The starting design is a 70-residue helical minibinder set against shikimate kinase from a Bacillota bacterium. Nothing here has been tested at the bench: the structures and all effects on binding are a model's predictions.

Target sequence: MIANLTLIGFMGTGKTSVGRVCAEQAGWSFIDCDAELERRLNRIIKDIFREHGEGYFRSAEAETLDQILKNSHQVISTGGGIVTYEPSRRMLLESKGKGNKIIWLKAAPEVIYERTACSQDRPLLNVADPLAEIRRLLMQRHMFYEQLADACIDTTALSIEQTADAVLRLIE

Starting binder sequence: MREELEKDLDELLRLIGRDKEKAFEKAEEIAKKYNKPGFAKALARLYIRGHDPYDGALAFYEAIEQYEKE

Folding the sequences together gives this model.
């Protein structure tokens, strides 16, 4: 009944690593939306930004998602900001009626910080208040993740394998 | 100078997600080399956000913009 599994969520929540394990266990393809976009345009995202700007990137991201969603038996890892662009959000919402199960992976901001940065006394990192930056981005995106998700898994205390097991139980 | 800065920031982005300790060491090297308070702030944001391709790209160009502004 389920045609695709899509993982949404912020960086540091394990979307790509968990997605690979889920795909392997399900015998499905693993698709990374960012990698697929870069492959299609033969450009890294940073250079797409430099050459064409954010609007072009978001349109290309939406087109890439549209192409991915035409196929089935995929575990799809999305970019953390894909939910902020209304056409992509609409596409994800519509895909749920076509058998796309959307799972939101989340983690506490402190855990995201620990997973993405060295945790020791780091004077450079204290200048930027990295927890505040993570919280700000999460606050901006939280309602979109909540709107899209069929279910949510808090990965704060889970390994990649434990998270993958939880995801797969949700789509049984 | 811009070319040199871009190369240093590209190397930082390459290390982010691969080796946290080396990435941090590179970030500190860059902060000392270019020695500007606003840039150091932008650089720290890049170090955190660089784990995501989109957020990293945005932070990369924000850091360059901040450096050139100062």
């Amino acid at each position: 009944m389920i045609a695709n599994l899509t993982l949404i969520g912020f960086m540091g929540t394990g979307k790509t690593s968990v997605g690979r394990v889920c795909a392997e266990q399900a015998g499905w393809s693993f698709i990374d939306c960012d990698a697929e976009l870069e492959r299609r345009l033969n450009r890294i995202i940073k250079d797409i930004f430099r050459e064409h700007g954010e609007g072009y990137f978001r349109s290309a991201e939406a087109e890439t998602l549209d192409q991915i969603l035409k196929n089935s038996h995929q575990v799809i890892s999305t970019g953390g900001g894909i939910v902020t662009y209304e056409p992509s959000r609409r596409m994800l919402l519509e895909s749920k009626g076509k058998g796309n199960k959307i799972i939101w992976l989340k983690a506490a901001p402190e855990v995201i910080y620990e997973r993405t940065a060295c945790s020791q006394d780091r004077p450079l990192l204290n200048v930027a208040d990295p927890l505040a930056e993570i919280r700000r981005l999460l606050m901006q995106r939280h309602m979109f993740y909540e709107q899209l998700a069929d279910a949510c898994i808090d990965t704060t205390a889970l390994s990649i394998e434990q998270t993958a097991d939880a995801v797969l139980r949700l789509i049984e | 100078m811009r070319e040199e800065l871009e190369k240093d920031l590209d190397e930082l982005l390459r290390l982010i997600g691969r080796d946290k300790e080396k990435a941090f060491e590179k970030a500190e090297e860059i902060a000392k080399k270019y020695n500007k308070p606003g840039f150091a702030k932008a650089l720290a944001r890049l170090y955190i956000r660089g784990h995501d391709p989109y957020d990293g790209a945005l932070a990369f160009y924000e850091a360059i913009e901040q450096y050139e502004k100062e």

The binder spans two patches. On one, Lys20 and Phe24 of its second helix and Tyr47, Ile48 and His51 of its third meet the target between Tyr113 and Ile134. On the other, its fourth helix lays Tyr54, Ala57, Phe60 and Tyr61 along target residues Lys46 to Arg58. Binder Asp10 and Asp55 form salt bridges with target Lys46 and Arg141, respectively. Each design is made from, and compared with, the best so far, called the baseline. All swaps are in the binder.

Variant Lys20Ala + Phe24Asp + Ala27Arg behaves in the model as a compromised binder. In the baseline, Lys20 hydrogen-bonds to the backbone of target Glu114 and Ala117, Phe24 rests on target Cys118, Arg122, Leu124 and Leu125, and Ala27 only grazes Leu124. The variant cannot be placed reliably, so its contacts are unknown, and no single swap can be blamed.

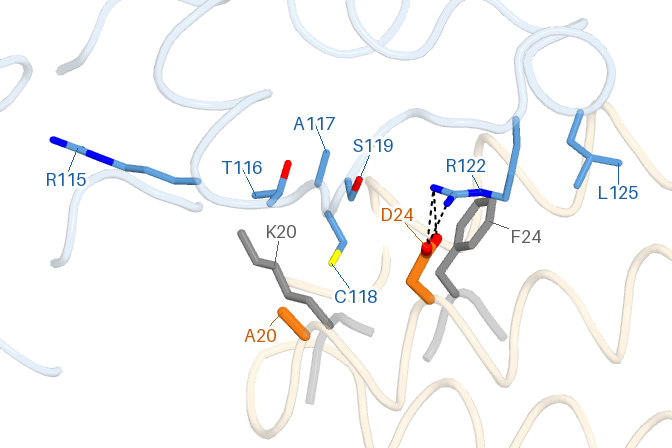
Phe24Asp and Lys20Ala near target Ala117, Cys118, Arg122 and Leu125, with old side chains in gray, new ones in orange and target residues in blue. Throughout, dashed lines are the polar contacts of just the one model drawn; the text follows the consensus of the predictions, so the two can differ.

The Ala27Val design, modelled with the target, is seemingly no different as a binder. Alanine hardly reaches target Leu124, and valine finds no lasting contact. Although the salt bridge from binder Arg49 to target Glu133 drops out, the small increase in bulk appears tolerated. Ala27 stays.

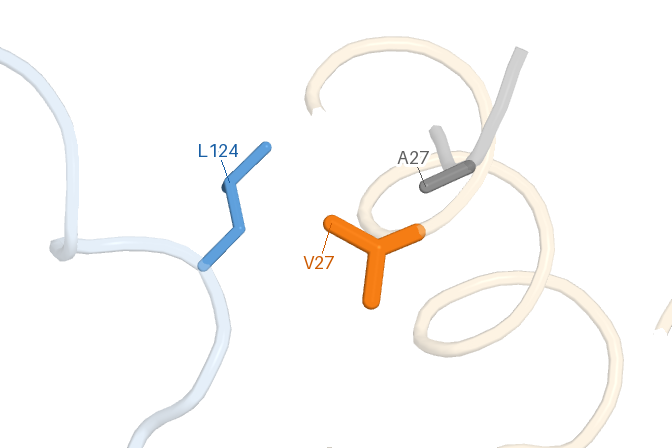
Ala27Val beside target Leu124.

If we introduce Arg2Tyr + Phe60Tyr + Tyr61Glu, the model predicts tighter binding. Position 2 has no regular contact before or after. Tyr60 keeps phenylalanine's contact with target Lys46 and also reaches Arg50. Where Tyr61 lay against those two residues, Glu61 lies against target Phe49 and Arg50 and forms a salt bridge with the arginine, as binder Glu6 now does too. Pairing acids with this basic patch is a plausible source of the gain, though the swaps are not separated here. All three enter the baseline.

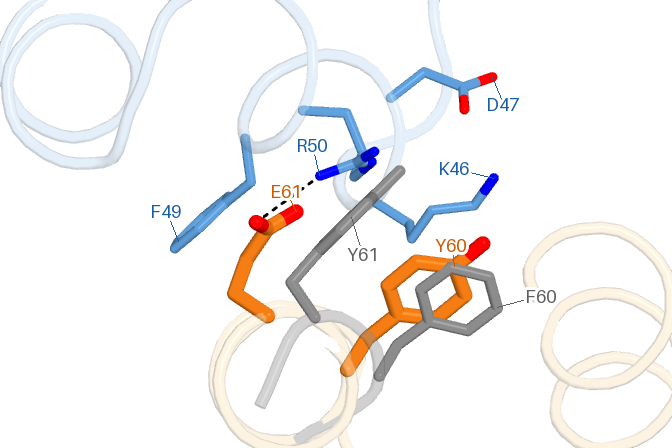
Tyr61Glu and Phe60Tyr beside target Lys46, Phe49 and Arg50.

On this prediction, Leu58Glu would make binding stronger. The leucine only brushes target Phe49 and Glu54, whereas the glutamate settles against Phe49. Binder His51 and Asp55 also gain contact with target Met11. Yet the new acid sits near the like-charged target Glu54, and binder Tyr54 loses its hydrogen bonds to target Glu54 and Arg58, so the contacts only partly explain the improvement. Glu58 is carried forward.

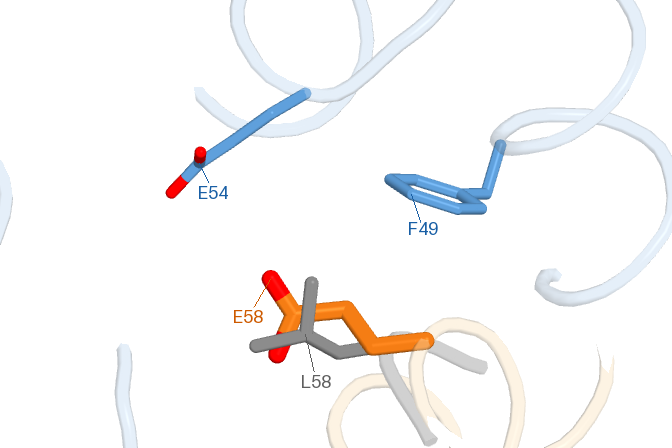
Leu58Glu beside target Phe49 and Glu54.

With Phe24Arg + Lys41Arg + Tyr54Ile in place, predicted binding is much weaker than for the baseline. Arg24 hydrogen-bonds to the target backbone at Cys118, Arg122 and Pro123, but gives up Leu125 and brings a positive charge close to Arg122. Arg41 touches target Val127 just as lysine does. Ile54 keeps target Ile45, Phe49 and Phe57 but falls short of Glu54 and Arg58, which tyrosine reaches. Repulsion, reduced coverage or both may be responsible, and the baseline stands.

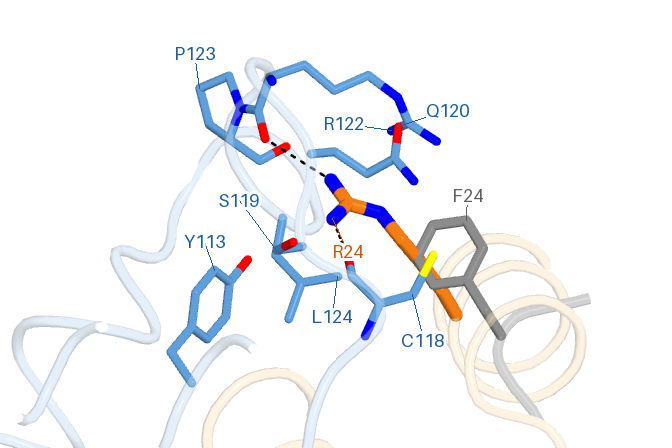
Phe24Arg beside target Cys118, Gln120, Arg122, Pro123 and Leu124.

The Lys20Phe + Ala57Leu + Ile64Trp design looks, in the model, like a far worse binder than the baseline. A phenylalanine side chain cannot supply Lys20's hydrogen bonds to the target backbone. Leucine adds bulk where Ala57 meets target Lys46 and Phe49, and tryptophan replaces an isoleucine that scarcely meets target Arg50. No dependable complex emerges, and this design alone cannot show which swap is at fault.

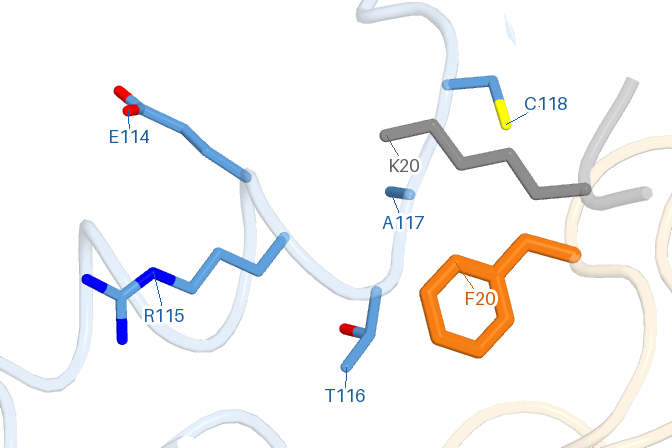
Lys20Phe beside target residues Glu114 to Cys118.

Variant Lys41Gln is predicted to behave as a poorer binder. Both side chains touch target Val127. Elsewhere, binder Tyr54 regains its hydrogen bond to target Glu54 but loses contact with Ile45. These small shifts offer no clear explanation for the decline, and Lys41 is retained.

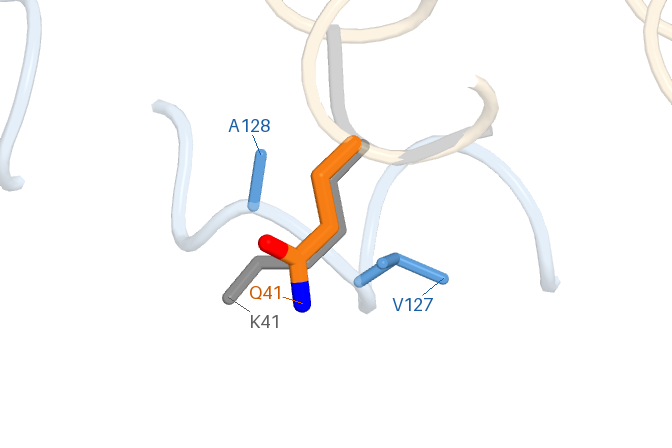
Lys41Gln beside target Val127 and Ala128.

The Tyr60Asp design is seemingly a much weaker binder when modelled in complex. Tyrosine lies against target Lys46, and with aspartate the binder has no trustworthy placement. An acid might seem a natural partner for lysine, but the phenylalanine and tyrosine that work here both offer a broad ring to its hydrocarbon stem. That surface probably matters more than an added charge, so Tyr60 remains.

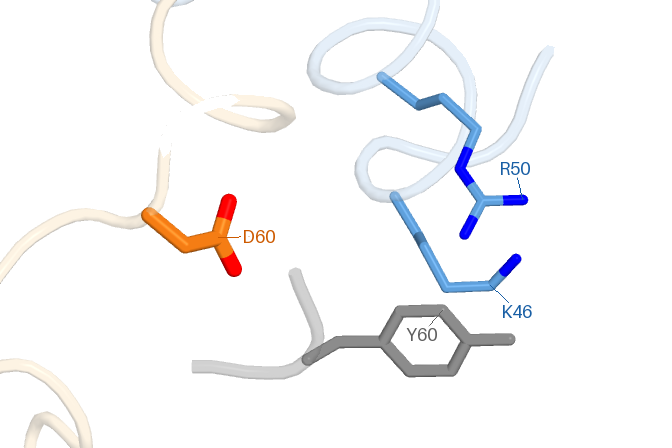
Tyr60Asp near target Lys46 and Arg50, with the variant laid onto the baseline's pose.

If we introduce Glu25Ser + Tyr54Trp + Glu61Asp, we expect much looser binding. Position 25 only skims target Arg122 in either form. Trp54 keeps most of tyrosine's neighbours and adds target Gly53, but loses Arg58. Asp61, one carbon shorter than glutamate, still touches target Phe49 but no longer pairs with Arg50, and binder Glu6 loses its bridge to that arginine too. Leaving Arg50 without these partners is a likely cost, although the larger ring at 54 may share the blame. None of the swaps is kept.

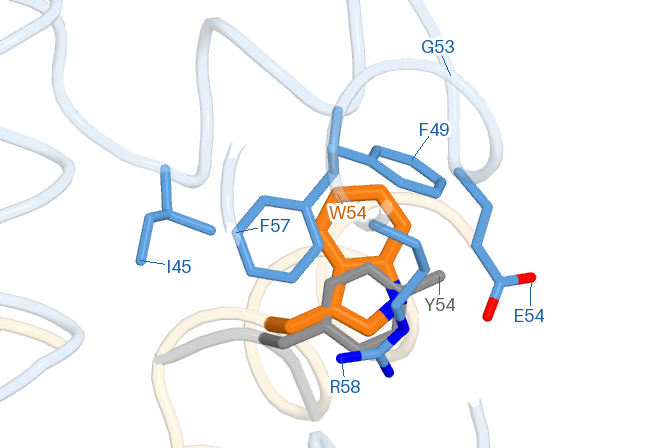
Tyr54Trp among target Ile45, Phe49, Gly53, Glu54, Phe57 and Arg58.

By the model's estimate, Ala57Leu alone would make binding far weaker. Alanine's methyl group sits against target Lys46 and Phe49, and leucine leaves the complex without a reliable arrangement. The likely reason is that the helices approach too closely here for a larger side chain. This swap could by itself account for the result of the earlier design containing it, which leaves Lys20Phe and Ile64Trp unjudged. Ala57 stays.

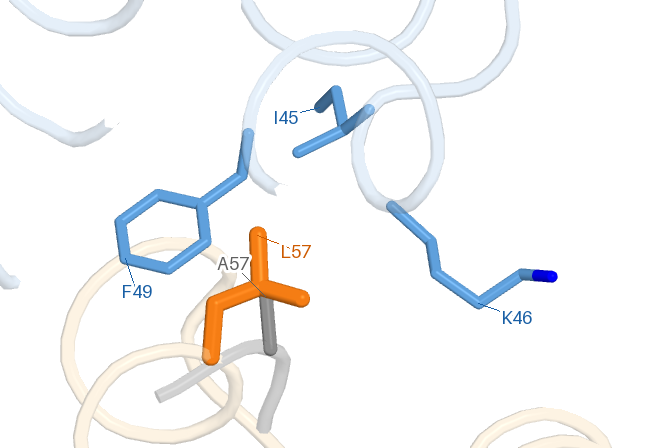
Ala57Leu beside target Ile45, Lys46 and Phe49.

With Phe24Asn in place, computed binding is much stronger than for the baseline. Asparagine keeps the contact with target Cys118, relinquishes Arg122, Leu124 and Leu125, and hydrogen-bonds to the backbone of Ser119. Other binder residues take up the vacated surface: Glu28 meets target Arg122, while Ala31 and Leu43 meet Leu125. Binder Lys20 and Tyr47 lose their hydrogen bonds to the backbone of target Ala117 and Cys118, respectively. A compact, neutral amide seems to let this target loop fit better against the binder. The designs with aspartate or arginine here fared poorly, but carried other swaps as well. Asn24 joins the baseline.

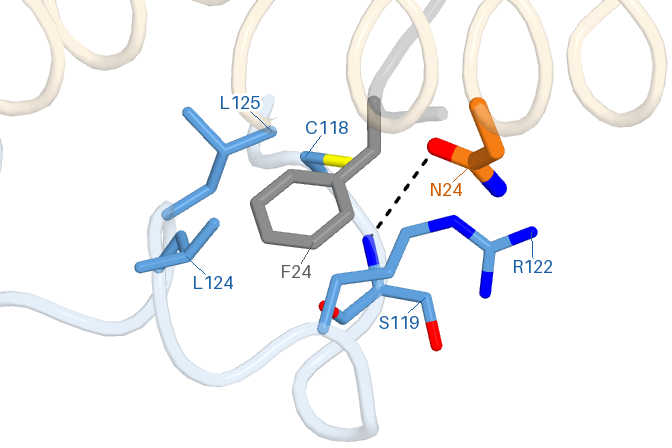
Phe24Asn beside target Cys118, Ser119, Arg122, Leu124 and Leu125.

The Glu61Leu design looks like a far worse binder than the baseline in prediction. Leucine still lies against target Phe49 and Arg50, but cannot form the salt bridge, and binder Tyr54 slips off target Ile45. This single swap points to the charge pair as the value of Glu61, in keeping with the designs carrying tyrosine or aspartate here, which also lack it. Glu61 is retained.

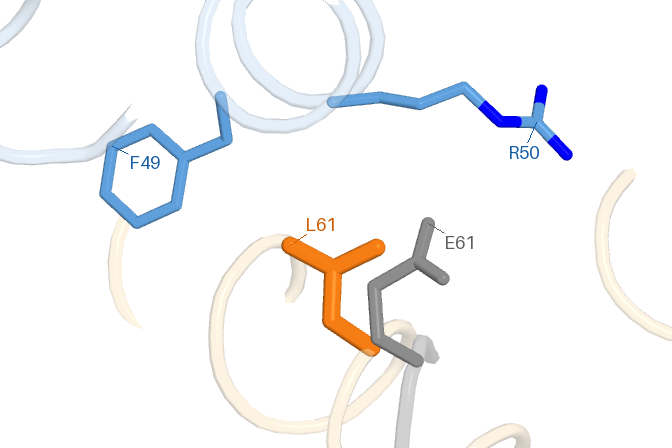
Glu61Leu beside target Phe49 and Arg50.

Variant Lys32Leu behaves in the model as a binder about equivalent to the baseline. Both residues rest on target Leu124, and nothing else shifts. Lysine's hydrocarbon stem presumably serves this contact as well as leucine does, and Lys32 stays.

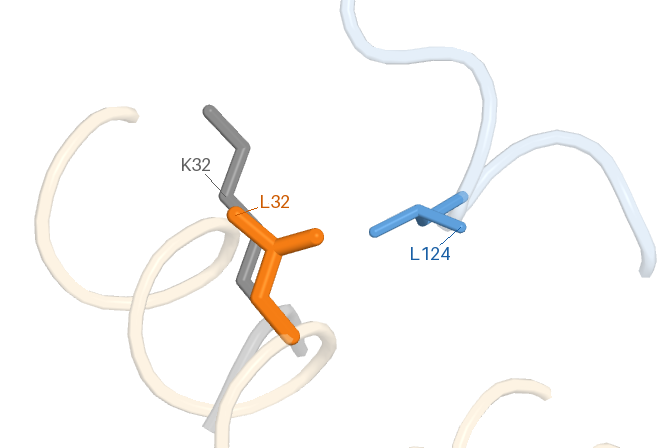
Lys32Leu beside target Leu124.

The Ala57Gln design, modelled with the target, is seemingly a far weaker binder. In the current baseline, alanine nestles among target Ile45, Lys46 and Phe49, and with glutamine the model finds no convincing complex. Since a polar side chain fares as poorly as the nonpolar leucine, size is the likelier obstacle. The swap is discarded.

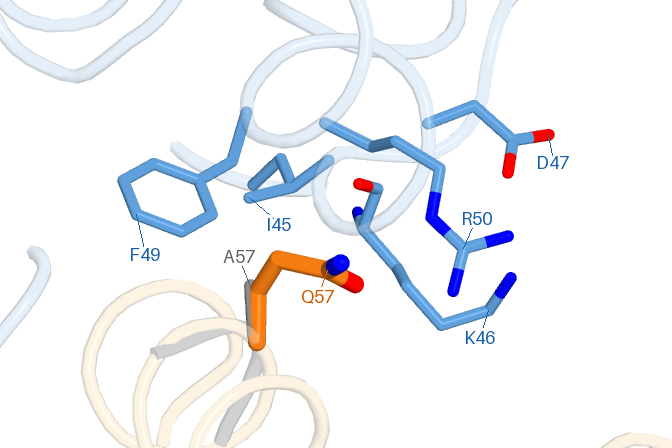
Ala57Gln near target Ile45, Lys46 and Phe49, with the variant laid onto the baseline's pose.

If we introduce Asp52Leu, the prediction is looser binding. Asp52, in the loop before the binder's fourth helix, touches target Met11 and hydrogen-bonds to the backbone of Gly80, despite lying near the like-charged Asp34. Leucine removes that repulsion and meets target Phe10 and Met11, but forfeits the hydrogen bond, while binder Asp55 loses contact with Met11. The polar anchor appears worth more than the added nonpolar contact, and Asp52 is kept.

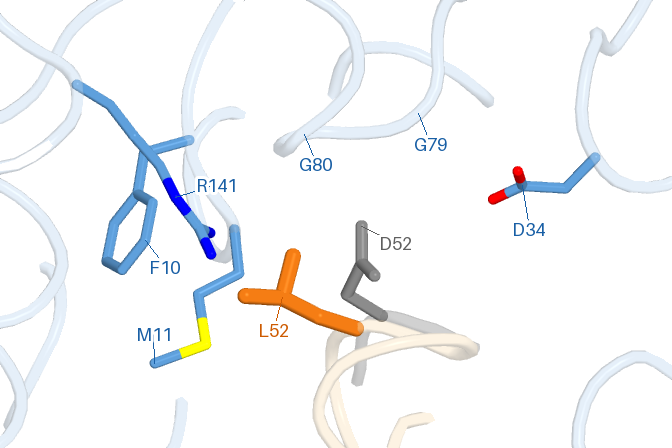
Asp52Leu among target Phe10, Met11, Asp34 and Gly80.

The best design overall carries Arg2Tyr + Phe24Asn + Leu58Glu + Phe60Tyr + Tyr61Glu. It is predicted to bind far better than the starting design, and its interface is modelled with confidence.

Final binder sequence: MYEELEKDLDELLRLIGRDKEKANEKAEEIAKKYNKPGFAKALARLYIRGHDPYDGAEAYEEAIEQYEKE

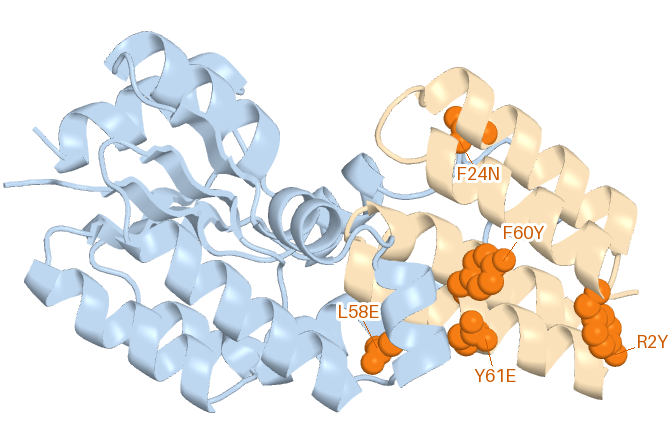
The whole final complex, with the target in pale blue, the binder in pale orange and side chains that differ from the start as orange spheres.

Against this target, the predictions favor a closely fitted fourth helix. It needs a residue as small as alanine at 57, an aromatic ring at 60 against target Lys46, and glutamate at 61 to reach target Arg50, with binder Glu6 and Asp10 supplying further acids to this basic patch. Tyrosine at 54 spans target Ile45 to Arg58, although its replacements were tried only in combination. Glutamate is preferred to leucine at 58, and lysine to glutamine at 41, for reasons that remain unclear.

Toward the target's loops, the predictions favor asparagine at 24 and aspartate at 52, each hydrogen-bonded to the backbone. Binder Tyr47, Ile48 and His51 cover the surface around target Thr116 but were never varied, while modest nonpolar swaps at 27 and 32 make little difference. The changes to avoid are added bulk at 57, aspartate in place of the ring at 60, loss of the salt bridge at 61, and trading the hydrogen bond at 52 for nonpolar contact.